Interviewer: The target is a cyclase from Mycobacteriaceae: MRVERRNVINADRDAVWKIVSDPDGYPSFMTNLERWESANDQPPGVGARYFVHWKVGSVPVGGLMEIVEFDDLRDLAWVGITGVTMRGRIRLRDGKDGRTKVIFRLSYQAPGGLWGYIADRVAVRQVSRIATDTLKRLKKLSEPAASRNH

The starting design is a 93-residue minibinder: SNKIYQLFKSDPELGGFAFVNAYQIVSAENGGKGPTKKQLKDILKEAKDAMKEYVEVFLEDNPEEEEKALALLKTKLAAVEEEEEELDEDDDD

Structure prediction before any mutation:
Amino acid sequence: MRVERRNVINADRDAVWKIVSDPDGYPSFMTNLERWESANDQPPGVGARYFVHWKVGSVPVGGLMEIVEFDDLRDLAWVGITGVTMRGRIRLRDGKDGRTKVIFRLSYQAPGGLWGYIADRVAVRQVSRIATDTLKRLKKLSEPAASRNH
Amino acid sequence: SNKIYQLFKSDPELGGFAFVNAYQIVSAENGGKGPTKKQLKDILKEAKDAMKEYVEVFLEDNPEEEEKALALLKTKLAAVEEEEEELDEDDDD
């Protein structure tokens, strides 16, 4: 299962990246994120690991996650190490007039069978809401900061 | 505990996605060790609650599938409750 959502933020990539590149701040804008805590005392970057506890509706999602992409001002991605196969990715790209396009992707491997059919239909809807709301909160956090950068 | 995990992993229609996910979250927090018996009881309860909610949300958009979805929910809940009873029997000292 894969969900991708996009938003245009009225701030430059520096302002948006400042928030995206700081995982300690993720609980303040990632919807339904209950825990995102350093697991190996490494600064944000490739190889940094986190204990993550997310909720997709009432379904817990998470475990030990590792950052696998950390390209300054451009890409950040994580994967599950010990949990159900999961990947998250945030991409920043230039938009018009100094704005930032943000692409947020969440994916995980759903179970099969008849229960998997029910769970996947509900999970797609819940993950879509999480991604959309997360981007709205990120936009809100980024825009006031960018207006003060002059 | 590991046997319960393998049962649900090998047949996700028995315990559903929620149990496997919660088991992995707790195991990571335990430094790679599996859940304790008390943690397993909590995980099984959480799995039941998640299954009930997911069927409920599913039926909001798919009311014509109510009979099939509720029958499946009953089967899945019974499987989880069987495992809960086995954990309680092991607690008798």
């Amino acid at each position: 299962m894969r969900v991708e959502r996009r938003n245009v933020i009225n701030a430059d990539r520096d302002a948006v990246w400042k928030i995206v590149s700081d995982p300690d701040g993720y609980p303040s804008f990632m919807t339904n994120l209950e825990r995102w805590e350093s697991a190996n005392d490494q600064p944000p970057g490739v190889g940094a690991r986190y204990f993550v506890h997310w909720k997709v509706g009432s379904v817990p999602v998470g475990g030990l996650m590792e950052i696998v992409e950390f390209d300054d001002l451009r890409d950040l991605a994580w994967v599950g190490i010990t949990g159900v196969t999961m990947r998250g990715r945030i991409r920043l790209r230039d938009g018009k007039d100094g704005r930032t396009k943000v692409i947020f992707r969440l994916s995980y491997q759903a179970p099969g069978g008849l229960w998997g059919y029910i769970a996947d239909r509900v999970a797609v809807r819940q993950v879509s809401r999480i991604a959309t709301d997360t981007l709205k909160r990120l936009k809100k956090l980024s825009e006031p900061a960018a207006s003060r950068n002059h | 505990s590991n046997k319960i995990y393998q049962l649900f992993k090998s047949d996700p229609e028995l315990g559903g996605f929620a149990f496997v996910n919660a088991y992995q979250i707790v195991s990571a927090e335990n430094g790679g060790k599996g859940p304790t018996k008390k943690q397993l009881k909590d995980i099984l309860k959480e799995a039941k609650d998640a299954m009930k909610e997911y069927v409920e949300v599913f039926l909001e958009d798919n009311p014509e599938e109510e009979e099939k979805a509720l029958a499946l929910l009953k089967t899945k809940l019974a499987a989880v409750e069987e495992e809960e009873e086995e954990l309680d029997e092991d607690d008798d000292d």

Where do they meet?

Designer: The binder covers target strands around Val59 and Pro60, nearby loops, and a helix bearing the hydrophobic Trp115, Ile118 and Val122. Target Arg35, Lys55 and Arg125 offer positive charges. All structures and binding outcomes here are computed, not measured.

Interviewer: What does the first trial, G16Y/Q24L/E29K, do to the binder?

Designer: In its second helix, Gly16 grazes target Trp115, Gln24 rests against target Gly83, and Glu29 forms a salt bridge with target Arg35. Replacing them gives a predicted loss. No reliable pose emerges, but lysine may repel that arginine, and tyrosine may need more room than glycine leaves.

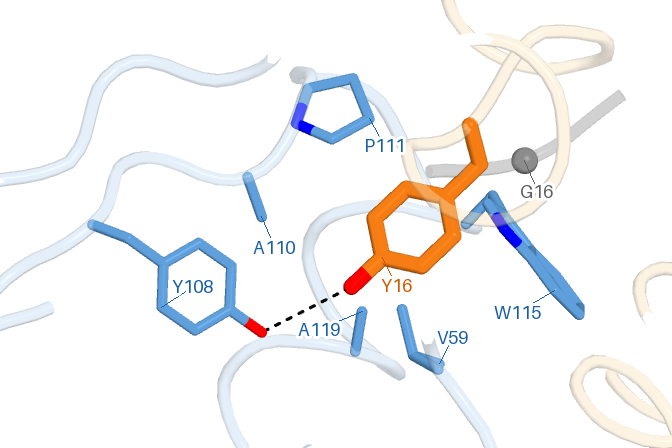
G16Y near target Val59, Pro111 and Trp115, with the old side chain gray, the new one orange and target residues blue. Here and below, any dashes link polar atoms that lie close in one sampled model; a bond that most other predictions lack is treated as absent in the text.

Interviewer: How about A18P/Y54A/D61E?

Designer: Binder Ala18 touches target Val59, and binder Asp61 pairs with target Arg125. Binder Tyr54 lies among target Val56, Val59, Ala119 and Val122, hydrogen-bonding to the Val56 backbone. The trial is expected to reduce affinity. Its new contacts are uncertain, though proline probably disturbs the helix and alanine may leave a cavity.

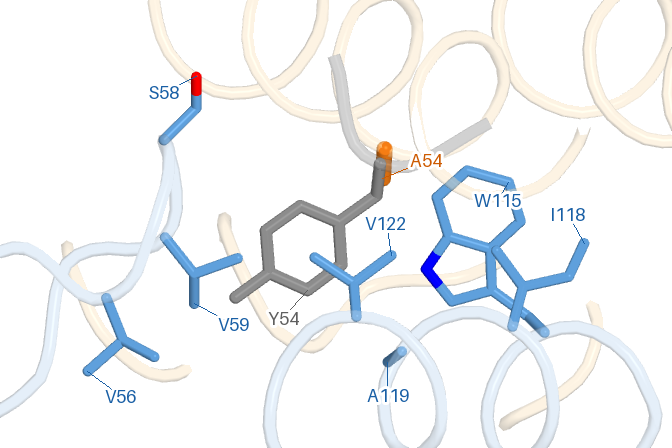
Y54A beside target Val56, Val59, Ala119 and Val122.

Interviewer: What does P12L/M51R/E53N replace?

Designer: Binder Pro12 meets target Pro111, binder Met51 leans on target Trp115, and binder Glu53 hydrogen-bonds to the backbone and side chain of target Ser58. The result is a predicted loss, with no dependable placement. Arginine may bury a charge in a hydrophobic patch, while the shorter asparagine may miss the serine.

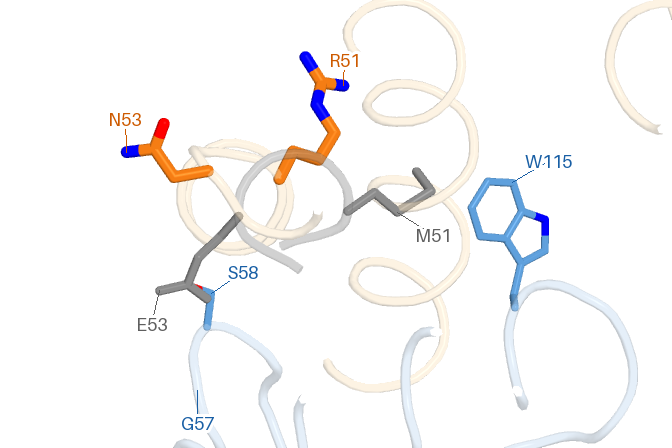
E53N and M51R with target Gly57, Ser58 and Trp115.

Interviewer: And Q24R/E46K/L72I?

Designer: Besides binder Gln24, this changes Glu46, which bridges to target Lys55, and binder Leu72, which contacts target Leu114 and Trp115. It is expected to reduce affinity. The pose is unresolved, but putting lysine opposite lysine plausibly turns attraction into repulsion.

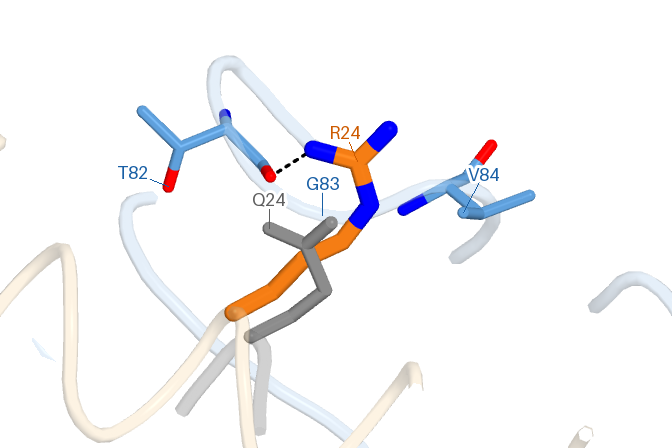
Q24R near target Thr82, Gly83 and Val84.

Interviewer: What happens with A18W/E46Q/A50M?

Designer: Both binder alanines sit against target Val59, with Ala50 also touching target Ser58, and binder Glu46 supplies its salt bridge. Here the predicted loss is large, and the binder cannot be placed confidently. Bulky replacements may hold the helices away from the target, while glutamine gives up the complementary charge.

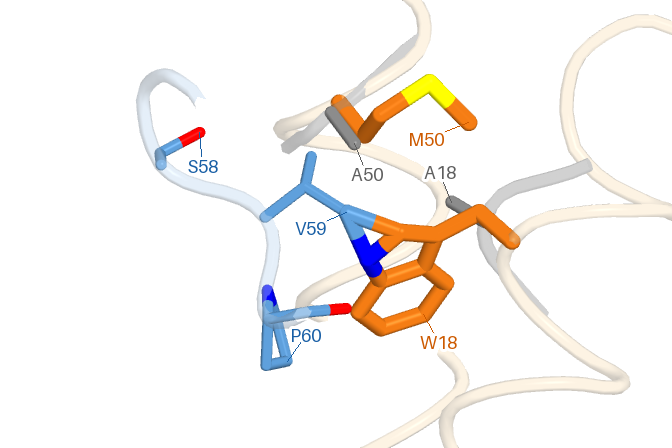
A18W and A50M beside target Ser58, Val59 and Pro60.

Interviewer: How does A28E/Y54A/V57T fare?

Designer: Binder Ala28 nestles against target Phe51, Gly63 and Leu64, while binder Tyr54 and Val57 share target Val122. A predicted loss follows. Without a trustworthy pose, I can only infer that removing the ring and adding polar groups leaves those nonpolar surfaces poorly covered.

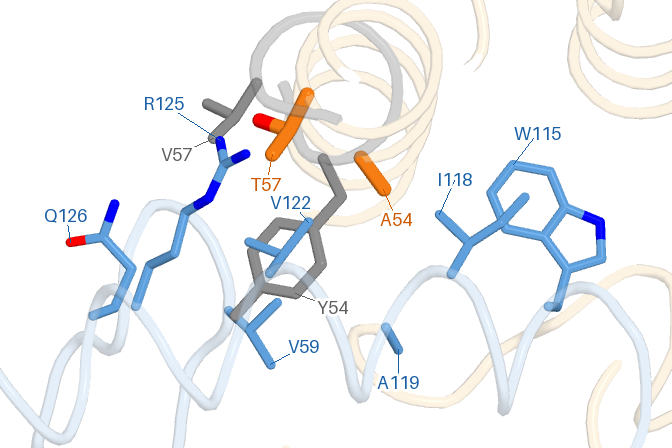
Y54A and V57T with target Val59, Ala119, Val122 and Arg125.

Interviewer: What about A50I/Y54M/L72M?

Designer: Binder Ala50 and Tyr54 both contact target Val59, and binder Leu72 meets target Leu114 and Trp115. These substitutions are expected to reduce affinity, and the geometry is uncertain. All the replacements are hydrophobic, so shape may be the problem: branched isoleucine could crowd the target, and methionine cannot reproduce tyrosine's hydrogen bond.

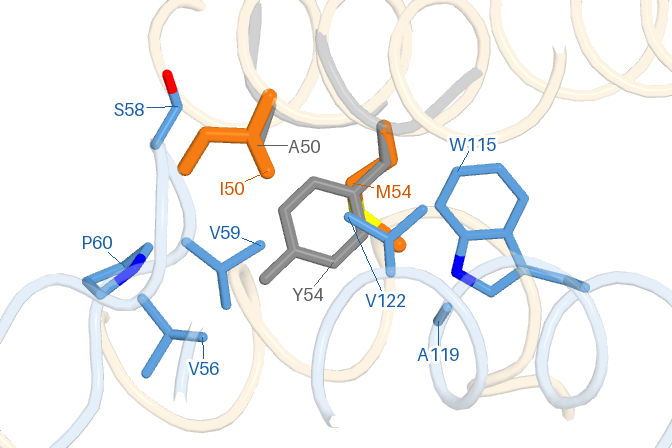
Y54M and A50I, overlaid on the earlier design's pose, near target Val56, Ser58, Val59 and Val122.

Interviewer: Where does P12V/N21L/E53A act?

Designer: Binder Pro12 touches target Pro111, while binder Asn21 and Glu53 hydrogen-bond to the target backbone at Pro60 and Ser58, respectively. The trial brings a large predicted loss, leaving no clear binding arrangement. Neither leucine nor alanine has a side chain that hydrogen-bonds, so target backbone groups may be left without partners.

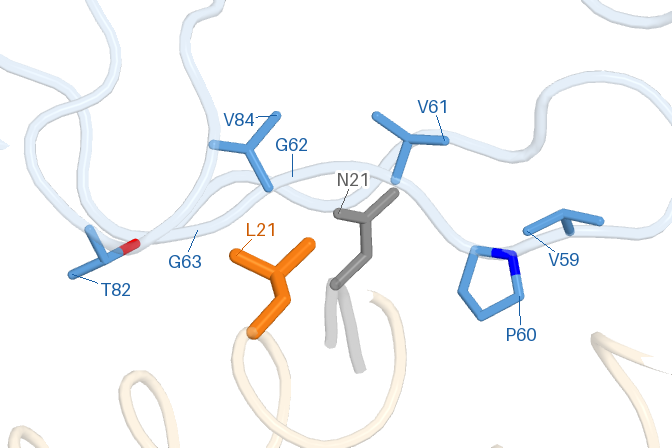
N21L beside target Pro60, Val61 and Val84.

Interviewer: And F17I/E46K/M51V?

Designer: Binder Phe17 sits among target Val59, Val84, Tyr108 and Pro111, and binder Glu46 and Met51 engage target Lys55 and Trp115. This combination is expected to reduce affinity sharply. New contacts cannot be assigned, but smaller, beta-branched side chains may fill the space poorly, compounding the charge reversal.

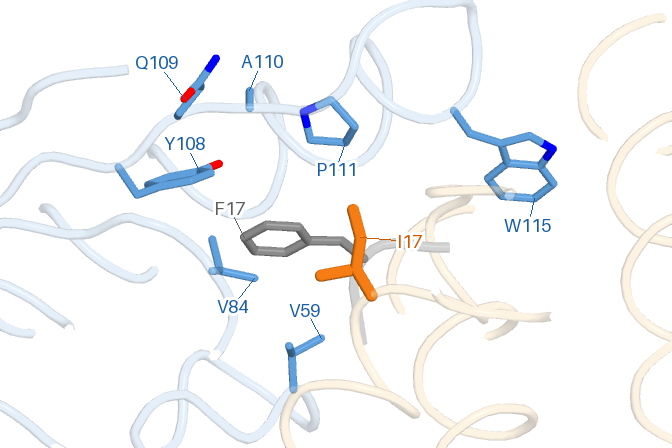
F17I among target Val59, Val84, Tyr108 and Pro111.

Interviewer: What comes of I25Q/A28Y/E46I?

Designer: Binder Ile25 lies across target His53, Pro60, Val61 and Gly62, with binder Ala28 by target Phe51 and binder Glu46 by target Lys55. There is a large predicted loss and no credible pose. Glutamine may be too polar and tyrosine too big for these strands, while isoleucine cannot form a salt bridge.

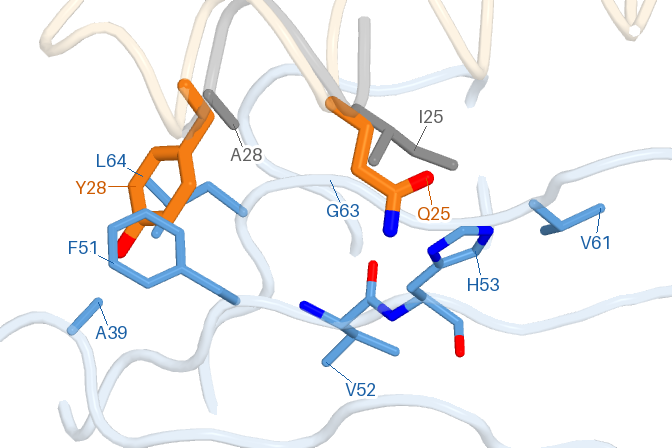
I25Q and A28Y, superimposed on the earlier design's pose, with target Phe51, His53 and Val61.

Interviewer: How does Q24D/V57I/E65Y compare?

Designer: In the starting design, still the incumbent, Gln24 touches target Gly83, Val57 meets target Val122, and Glu65 only brushes target Tyr117. The trial yields a predicted gain and becomes the incumbent, carrying all three substitutions forward.

Binder Asp24 keeps the glycine contact, Ile57 reaches target Arg125 as well as Val122, and binder Tyr65 settles against target Leu114. Broader nonpolar coverage of the target helix may explain the gain, although no single substitution can take the credit.

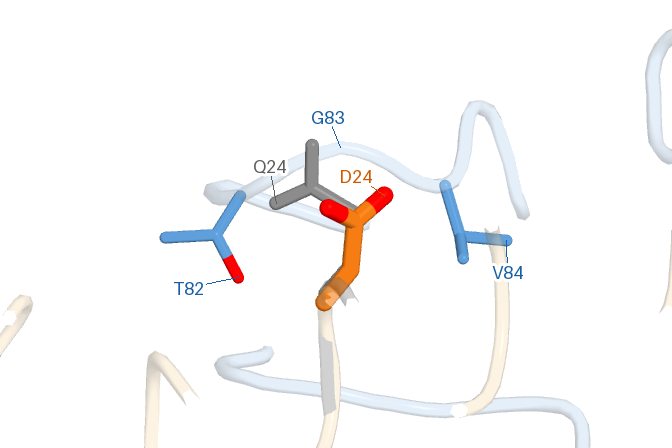
Q24D near target Thr82, Gly83 and Val84.

Interviewer: From that incumbent, what does D24E/Y54L/L70E do?

Designer: Binder Asp24 contacts target Gly83, binder Tyr54 bonds to the target Val56 backbone, and binder Leu70 has no consistent target partner. The predicted loss is large.

Binder Glu24 retains the glycine contact, and Glu70 also lacks a steady partner. Binder Leu54 touches target Val59, Trp115, Ala119 and Val122 without the hydrogen bond. Elsewhere, binder Val55 picks up target Trp115, and binder Ala18 loses target Val59. The missing bond could matter, or Glu70 could destabilize the binder itself; the contacts do not settle it.

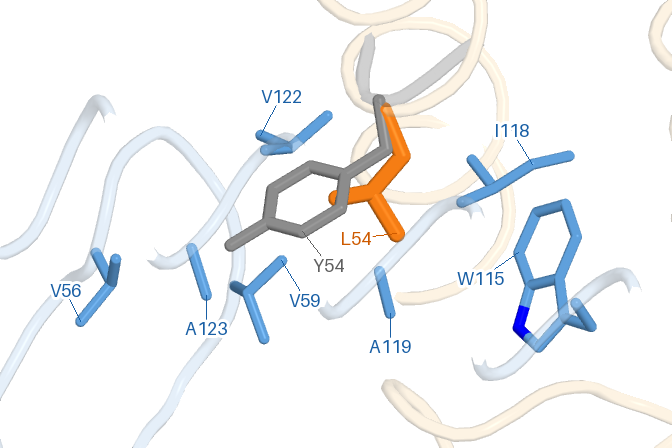
Y54L with target Val56, Val59, Trp115 and Val122.

Interviewer: What about F17I/Y54I/I57T?

Designer: The incumbent's Phe17 contacts target Val59, Tyr108 and Pro111. Its Tyr54 and Ile57 both meet target Val122. The substitutions are expected to reduce affinity greatly, and the placement is unreliable. Removing both rings and introducing polar threonine probably thins the hydrophobic center of the interface.

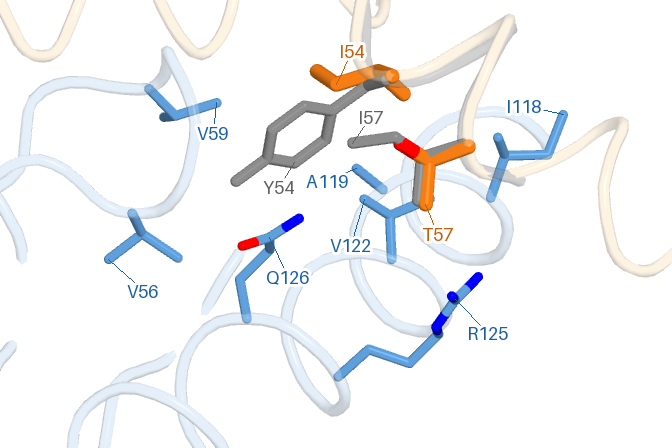
Y54I and I57T near target Val56, Val122 and Arg125.

Interviewer: And F17H/E29K/A69Q?

Designer: Binder Phe17 has those same partners, binder Glu29 pairs with target Arg35, and binder Ala69 scarcely reaches target Ile118. This gives a large predicted loss, with the new contacts undetermined. Histidine may be too polar for phenylalanine's surroundings, and lysine could repel the arginine.

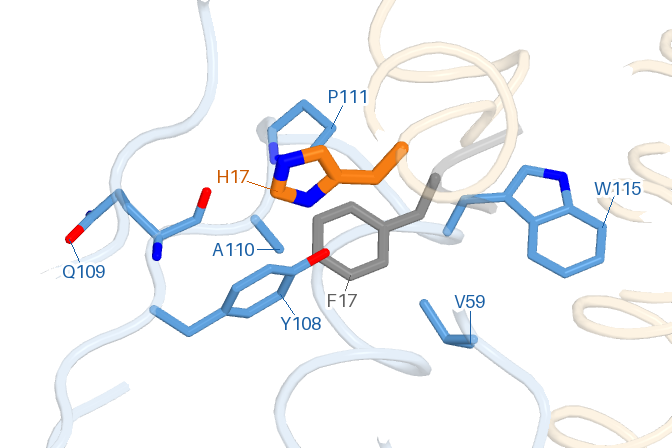
F17H beside target Val59, Tyr108 and Pro111.

Interviewer: What changes with N21V/I57S/Y65F?

Designer: Binder Asn21 bonds to the target Pro60 backbone, binder Ile57 contacts target Val122 and Arg125, and binder Tyr65 covers target Leu114. Replacing them is expected to reduce affinity substantially. No convincing pose results, but valine cannot make asparagine's hydrogen bond, and serine probably sacrifices nonpolar contact.

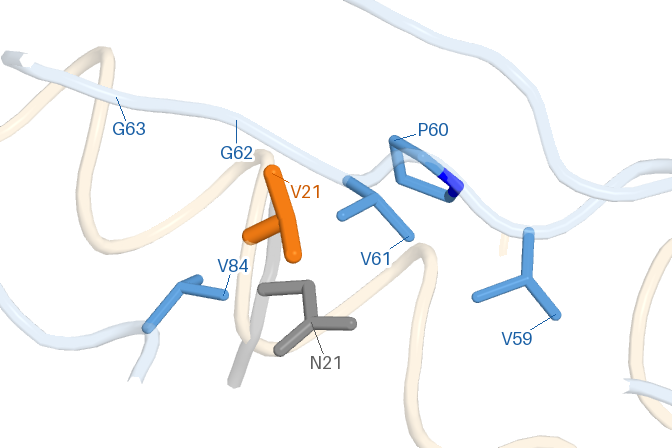
N21V, placed on the earlier design's pose, near target Pro60, Val61 and Val84.

Interviewer: How does D24E/Y54L/K76Y fare?

Designer: Binder Asp24 rests by target Gly83, binder Tyr54 spans target Val56, Val59, Ala119 and Val122, and binder Lys76 lies against target Trp115. The trial is expected to enhance affinity, and all three substitutions enter the incumbent.

Binder Leu54 now contacts target Trp115, Ile118, Ala119 and Val122, while binder Glu24 and Tyr76 only skim target Gly83 and Trp115. Binder Val55 gains contact with that tryptophan. Binder Glu13 loses its hydrogen bond to target Leu114, and binder Ala18 and Ala28 part from target Val59 and Gly63.

D24E/Y54L also appears in a large predicted loss alongside L70E, so the difference lies in keeping binder Leu70, adding Tyr76, or both. Neither makes much target contact, which suggests an effect on the binder's fold or seating.

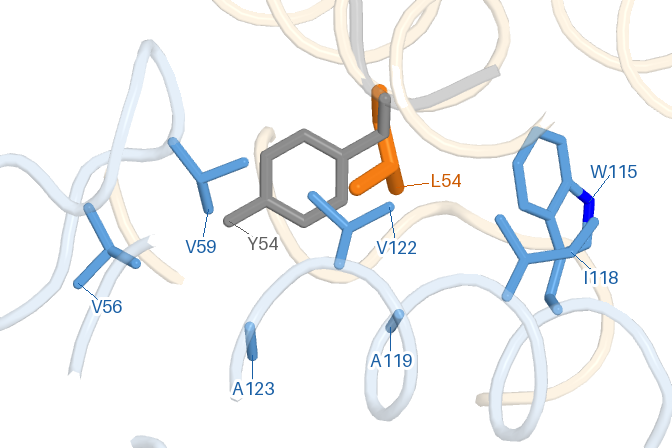
Y54L among target Trp115, Ile118, Ala119 and Val122.

Interviewer: Which design is best overall?

Designer: The one carrying Q24E/Y54L/V57I/E65Y/K76Y, a large predicted gain over the start: SNKIYQLFKSDPELGGFAFVNAYEIVSAENGGKGPTKKQLKDILKEAKDAMKELVEIFLEDNPEYEEKALALLKTYLAAVEEEEEELDEDDDD

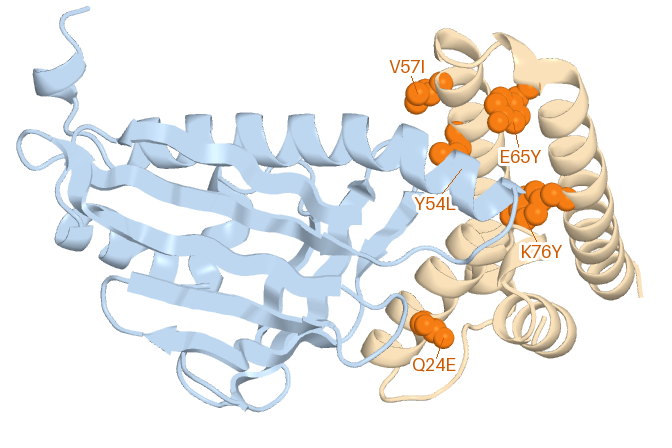
The whole final complex, with the target pale blue, the binder pale orange and side chains that differ from the start as orange spheres.

Interviewer: What does this target want from a binder?

Designer: The predictions favor hydrophobic coverage of the target helix from Leu114 to Val122. In the final binder, Phe17, Met51, Leu54, Val55 and Leu72 surround target Trp115, while binder Ile57, Phe58 and Tyr65 extend the patch. Position 54 accommodates tyrosine or, depending on its companions, leucine. Against the target strands, the favored binder has hydrophobic Ile25 and small alanines at 22, 28 and 50.

Polar partners complete the fit. Binder Asn21 and Glu53 hydrogen-bond to target Pro60 and Ser58. Binder Glu29 and Glu46 pair with target Arg35 and Lys55, and binder Glu60 and Asp61 with target Arg125.

Because substitutions come in groups, individual lessons remain inferences. Still, the predictions argue against reversing the charges at binder positions 29 and 46, enlarging the close-fitting alanines, replacing Phe17 or Asn21, or making position 57 small and polar. They also suggest caution about charging binder position 70, even though it has no steady contact with the target.